# Refining a minibinder against a FeoA-like domain

The target is the ferrous iron transporter FeoA-like domain-containing protein from Marispirochaeta.

Target sequence: MRHSDGNTMMTLRTPADLRTGRSCRVSALGKGRSFRARMVSLGIRPGAILTVVGGHGAGPRLLQVGPQRVMIGAEMVRHIFVTEEPYNE

Starting binder sequence: SRQARELAALMREVLAQIRELIKDDPRYRADLRALERLYRKLRRGELSPRSQRTIFGFLEEYAKNPEKHRIVEPPDD

Co-folded model of the target and the binder:
Amino acid sequence: MRHSDGNTMMTLRTPADLRTGRSCRVSALGKGRSFRARMVSLGIRPGAILTVVGGHGAGPRLLQVGPQRVMIGAEMVRHIFVTEEPYNE
Amino acid sequence: SRQARELAALMREVLAQIRELIKDDPRYRADLRALERLYRKLRRGELSPRSQRTIFGFLEEYAKNPEKHRIVEPPDD
């Protein structure tokens, strides 16, 4: 698939690395079975689309996940790996 | 600052309100643990005033409609 060269797959990102209003796709979940099961129960699973709707810095993040808004602590959000959806091509 | 201390007091009130709403609902057991950790962070001064404002807005909406809002328990560092 042809895309701009500026968006490299070599950089791991979390929702904390995105500006408010940006959408991303979950690529993987870290940590162990308990964490992964909790994320899946909230709809946060590989392939899912998340929208960052609040939060900054070292604080928690607010994510829109389908019909729900989920506040996730900063330490936990580091274990949700995402690819940002390219906006301008 | 005193604005930050006033907001922290309001946050403590809404956290207590939410705990009363969900304490007996097993669907929200993990949310209760996350609220407890959030409360500890608030007491220890680990939340910036900007984060406190964002969190307070979220908690107010949570209190109105817990079914549309969830909180994930932070792990140990």

All structures and binding effects here are computed rather than measured, and they may be mistaken.

## Helix 3 and the loop leading into the strand

Engineered into the starting design, which serves as the current lead, the F58I edit is predicted to loosen binding severely. F58 sits on the binder's third helix and rests against L62, R69 and M71, all on strands of the target. With isoleucine there, the model finds no reliable way to dock the binder. Both residues are hydrophobic, but isoleucine is shorter and branches near the backbone, so it probably cannot cover the surface that the flat ring spans. F58 stays.

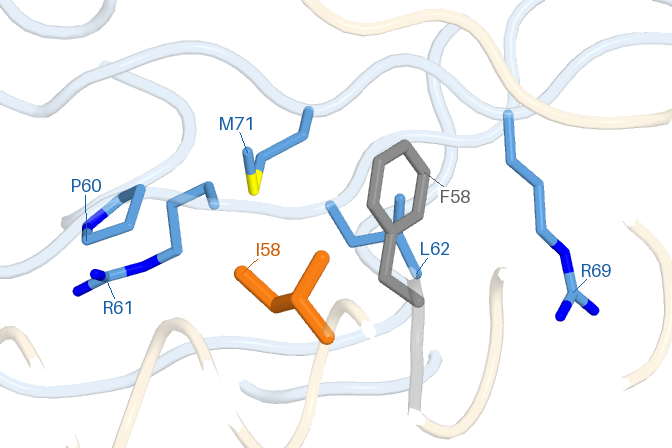
F58I is shown near target P60, R61, L62, R69 and M71, with the old side chain in gray, the new one in orange and the target's residues in blue. Throughout, dashed lines are the polar contacts of just the one model drawn; the text follows the consensus of the predictions, so the two can differ.

The K68G edit boosts predicted affinity for the target. Binder position 68 lies in the loop just before the binder's strand, and its backbone forms a hydrogen bond with the backbone of target R69. Glycine keeps that bond and adds no new contact. Because it can adopt backbone angles that other residues resist, it may let the loop meet the target's strand with less strain. This mutant becomes the current lead.

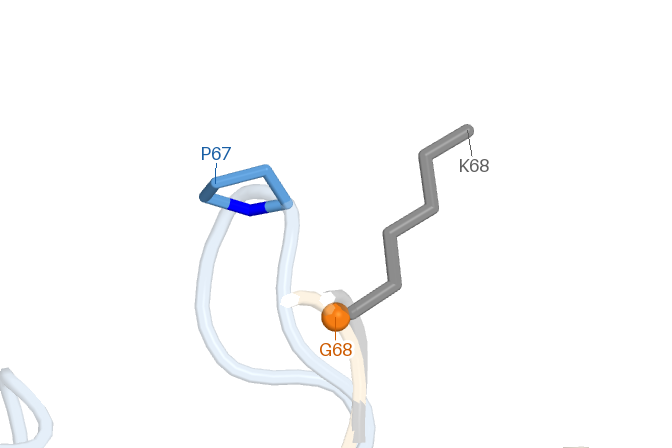
K68G is shown beside target P67.

The modelled affinity of the D31S and E67R double mutant, set against the current lead, comes out far behind. On binder helix 2, D31 forms a salt bridge with target R38, whereas serine has no lasting contact. At loop position 67, arginine keeps the backbone hydrogen bond that glutamate makes to target Q68.

The binder's strand also changes its contacts: R70 now leans on target Q68, but I71 loses a backbone hydrogen bond to target R38, and V72 parts from target M39. Both edits make the binder more positive, which may be unwelcome on a surface bearing arginines. Their effects cannot be separated, and neither is kept.

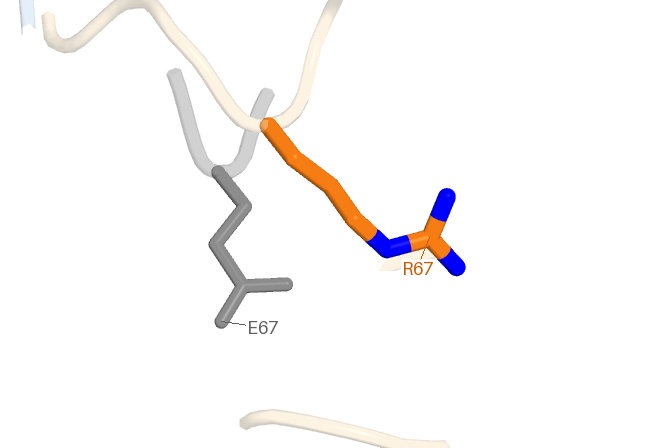
E67R is shown with no target residue close enough to be drawn.

## The H56 loop and the paired strands

When S51D is introduced, the complex is predicted to be much weaker. S51, on binder helix 3, only grazes the target loop carrying H56, G59 and P60, yet the aspartate mutant has no convincing bound arrangement. A light contact can mean that there is little room to spare. Aspartate is larger than serine and charged, and it may crowd the loop or be shielded from water without a partner to compensate. Serine is retained.

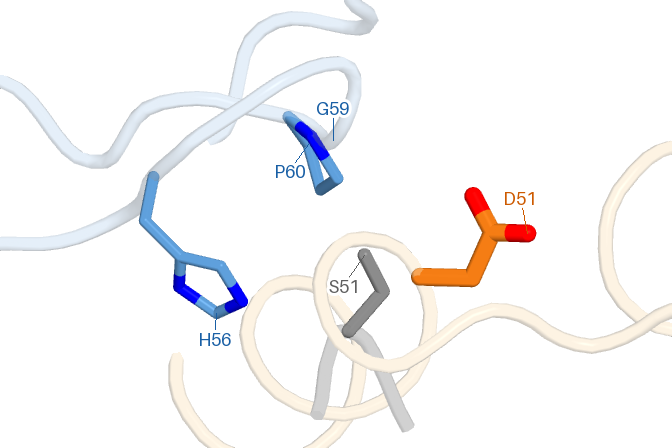
An overlay shows S51D beside target H56, G59 and P60.

Together, K41H and I71Q leave the design a far weaker binder in the prediction. K41, on binder helix 2, has no regular partner on the target. I71, on the binder's strand, lies against target M71 and hydrogen-bonds through its backbone to target R38. The mutant cannot be placed on the target with confidence.

Isoleucine favors strand geometry and suits a greasy methionine neighbor, while glutamine is polar and more flexible. That makes I71Q the likelier cause, although a contribution from K41H cannot be excluded. Both edits are dropped.

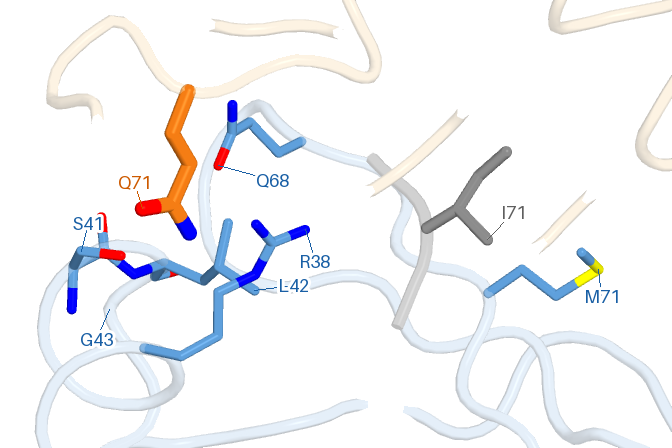
An overlay shows I71Q among target R38, S41, L42, Q68 and M71.

Built into the current lead, G68E is expected to loosen binding. The backbone hydrogen bond to target R69 survives, but binder D31 and I71 both lose their links to target R38. Glycine has now outperformed both a positive and a negative side chain at this position. That suggests the advantage comes from flexibility or small size more than from the removal of lysine's charge. G68 remains.

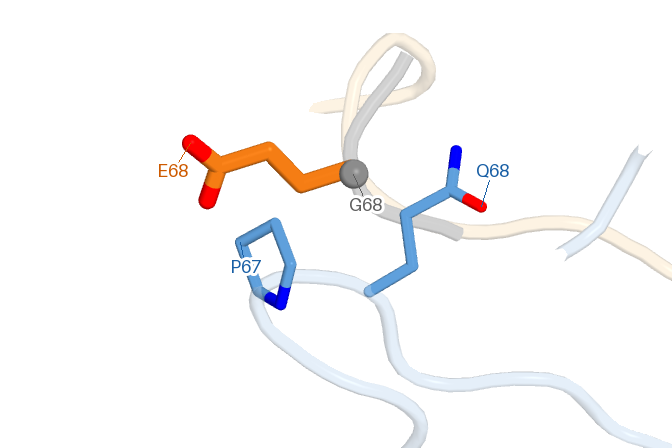
G68E is shown beside target P67 and Q68.

The R50A edit compromises computed affinity for the target. In the current lead, R50 extends from binder helix 3 to lie against target H56 and hydrogen-bond with it. Alanine still touches the histidine, but the hydrogen bond is gone. Arginine offers both a long surface for the ring to rest on and a polar tip, and a methyl group appears to replace only part of that. R50 is kept.

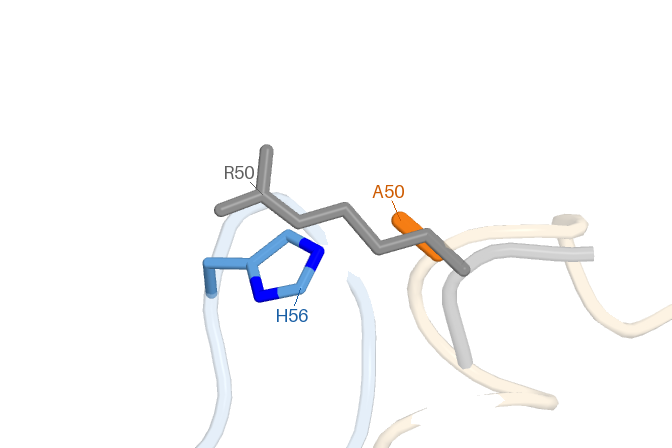
R50A is shown beside target H56.

The predicted affinity of the mutant combining G68F and R70Q falls far behind that of the current lead. R70 is central to the binder's strand: its backbone pairs with target R69 and M71, and it nestles against target L42 and V70. G68 adds the neighboring backbone bond to target R69. With both replaced, no dependable complex emerges.

A bulky ring at 68 would fit poorly with the apparent preference for glycine, and the shorter glutamine at 70 may cover less of the hydrophobic patch. Either or both could be responsible, and the current lead is unchanged.

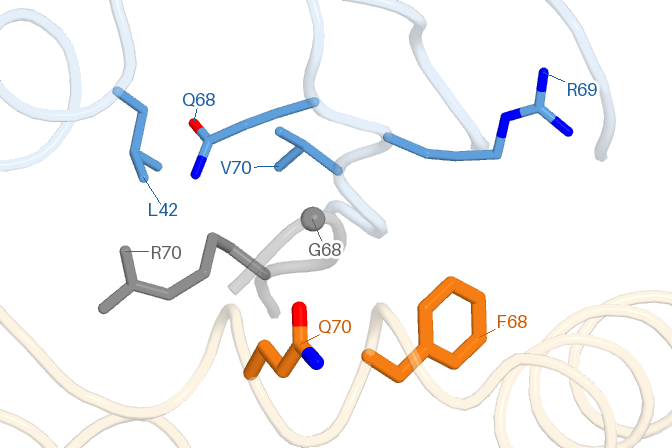
An overlay shows R70Q and G68F near target L42, Q68, R69 and V70.

## The helices behind and beside the contact face

When R19E is introduced, the modelled complex is tighter. Position 19 is on binder helix 1, and neither arginine nor glutamate holds a steady contact with the target. The mutant even gives up the salt bridge from binder D31 to target R38, along with the contacts of binder I71 to target R38 and M71.

These contacts do not explain the gain. The charge reversal may suit an arginine-rich target from a distance, or it may affect the binder's own fold. The result also shows that the links to R38 can be lost without an overall penalty, so their loss need not be what harmed the earlier mutants. R19E joins K68G in the current lead.

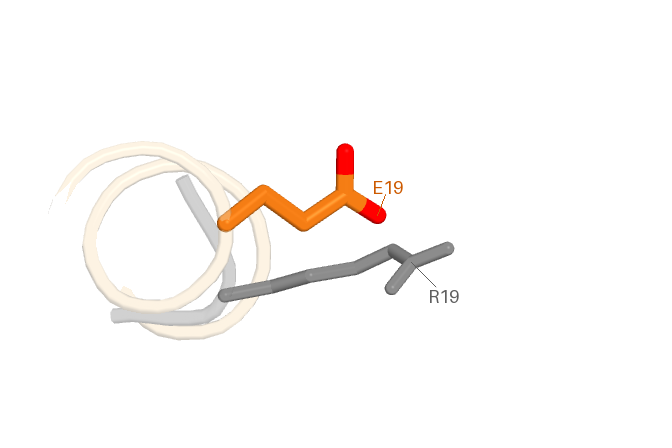
R19E is shown with no target residue near enough to appear.

The pairing of S48H and F58W yields a much weaker predicted binder. S48, in the loop before binder helix 3, just brushes target H56, while F58 is still seated on target L62, R69 and M71. The mutant settles into no trustworthy binding mode.

Tryptophan keeps the aromatic character but may be too large for the site. Taken with F58I, this hints that the shape of phenylalanine matters, though histidine at 48 could also crowd target H56. Neither edit is carried forward.

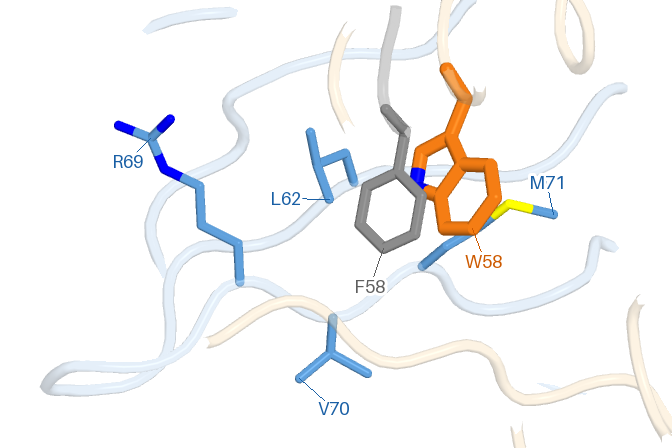
F58W is shown against target L62, R69, V70 and M71.

Added to the current lead, E6R and D24T roughly preserve predicted binding. Both positions are on binder helix 1, and neither engages the target before or after the change. The pair makes the binder more positive at no evident cost, which cautions against reading R19E as a simple rule about net charge. With no clear gain, the edits are set aside.

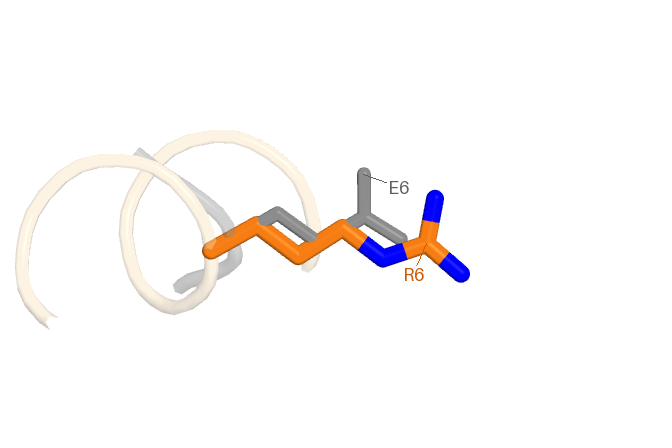
E6R is shown with no target residue within drawing range.

The I22T and E61G edits together raise predicted affinity. I22 is on binder helix 1 and E61 on helix 3, and none of the old or new residues keeps a contact with the target. Threonine is more polar than isoleucine, and glycine makes a helix less rigid, so a subtle adjustment within the binder is possible. The contacts offer no explanation, and neither edit can take the credit alone. Both enter the current lead.

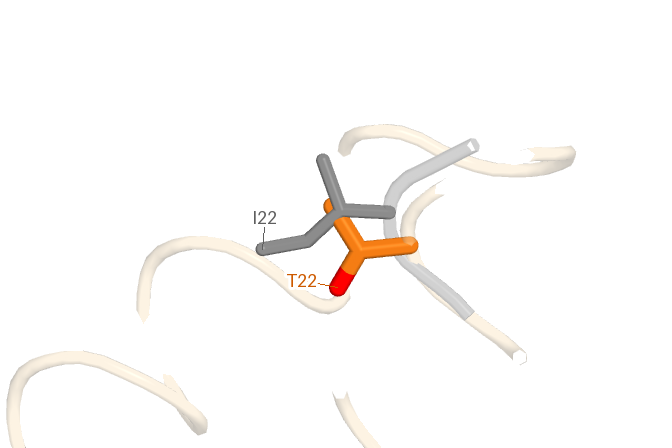
I22T is shown with no target residue close enough to be drawn.

## The G59–P60 loop and the edges of the interface

Set against the current lead, the D25N and S51D mutant comes out far behind in computed affinity. D25 lies in a binder loop and makes no sustained contact with the target, while S51 now skims only target G59 and P60. The model cannot settle on a position for this mutant. The earlier result for S51D makes it the main suspect, but this pair says little about D25N. Both edits are discarded.

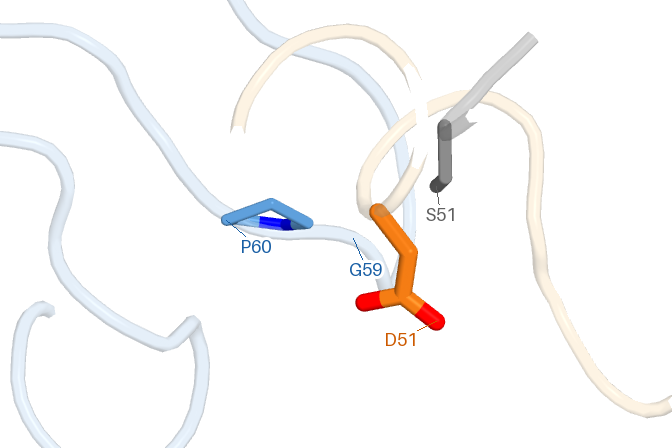
An overlay shows S51D next to target G59 and P60.

When S51D alone is introduced into the same lead, the predicted complex is again much weaker. The light touch of serine on target G59 and P60 gives way to a binder with no credible docked position. S51D is therefore enough to account for the previous result, and the edits gained since its first test have not made it tolerable. Neither glycine nor proline has a side chain that can pair with a carboxylate, which supports the idea of a tight spot unsuited to that charge. S51 stays.

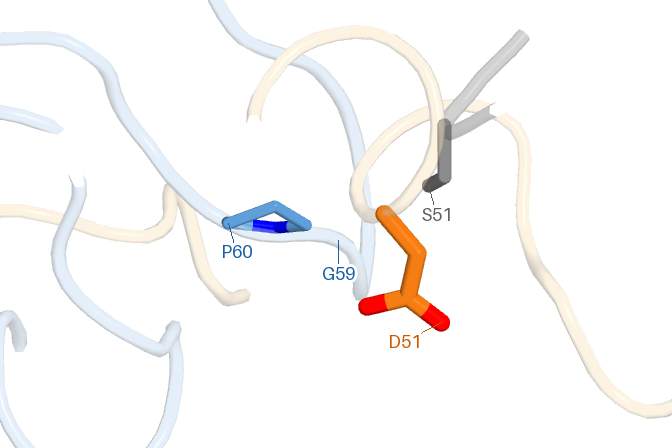
S51D is overlaid beside target G59 and P60.

D24T with E67A leaves the design about as good a binder, according to the prediction. Position 24 on binder helix 1 again has no hold on the target. In the binder's loop, alanine at 67 makes the same hydrogen bond to target Q68 as glutamate does. That bond uses the binder's backbone, which probably explains why the side chain can be trimmed. The current lead stands.

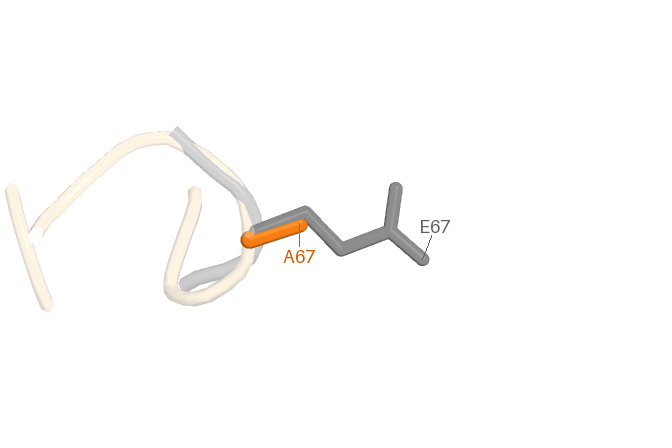
E67A is shown with no target residue near enough to appear.

Engineered into the current lead, R43A leaves predicted binding essentially unchanged. Neither arginine nor alanine at this site on binder helix 2 has a steady target partner, and both are comfortable in a helix. The contrast with R50A is useful: the same substitution carries a cost where the arginine works at the interface. R43A is not adopted.

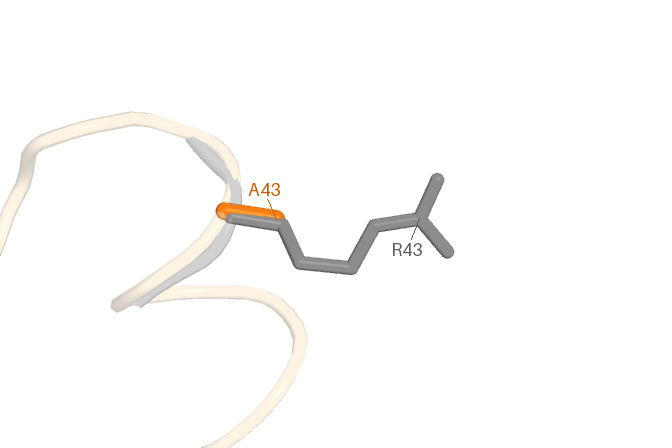
R43A is shown with no target residue within drawing range.

## What this target wants from a binder

The best design carries R19E, I22T, E61G and K68G. It is predicted to bind far better than the starting design, and its interface is modelled with confidence.

Final binder sequence: SRQARELAALMREVLAQIEELTKDDPRYRADLRALERLYRKLRRGELSPRSQRTIFGFLEGYAKNPEGHRIVEPPDD

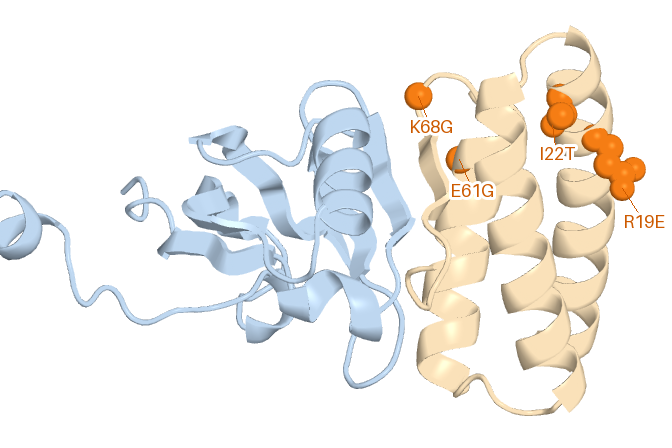
The final complex is shown with the target in pale blue, the binder in pale orange and the side chains that differ from the start as orange spheres.

The predictions favor a binder that pairs a strand with the target's own. The backbones of binder G68, R70 and V72 bond to target R69 and M71, and the backbone of E67 bonds to target Q68. Glycine is the best of the residues tried at 68, while 67 appears to accept alanine. Along the strand, binder H69 rests on target R69, R70 on L42 and V70, I71 on M71, and V72 on I72 and M76. These contacts suggest keeping a long side chain at 70 and hydrophobic, strand-favoring ones at 71 and 72, although none is tested alone. Beyond the strand, binder D76 forms a salt bridge with target K31.

Binder helix 3 supplies the other part of the interface. The predictions favor phenylalanine at 58 against target L62, R69 and M71, supported by binder T54 on target L62 and binder I55 on target P60 and M71. They also favor arginine at 50 for target H56, and a small, neutral serine at 51 beside target G59 and P60.

The edits to avoid, by these predictions, are aspartate at 51, isoleucine at 58, alanine at 50, and lysine or glutamate at 68. Tryptophan at 58, phenylalanine at 68, arginine at 67 and glutamine at 70 or 71 are suspect, but each appears only alongside another edit. A salt bridge to target R38 seems optional. Positions away from the target are also worth exploring, since R19E and the I22T and E61G pair improve predicted binding without any steady contact of their own.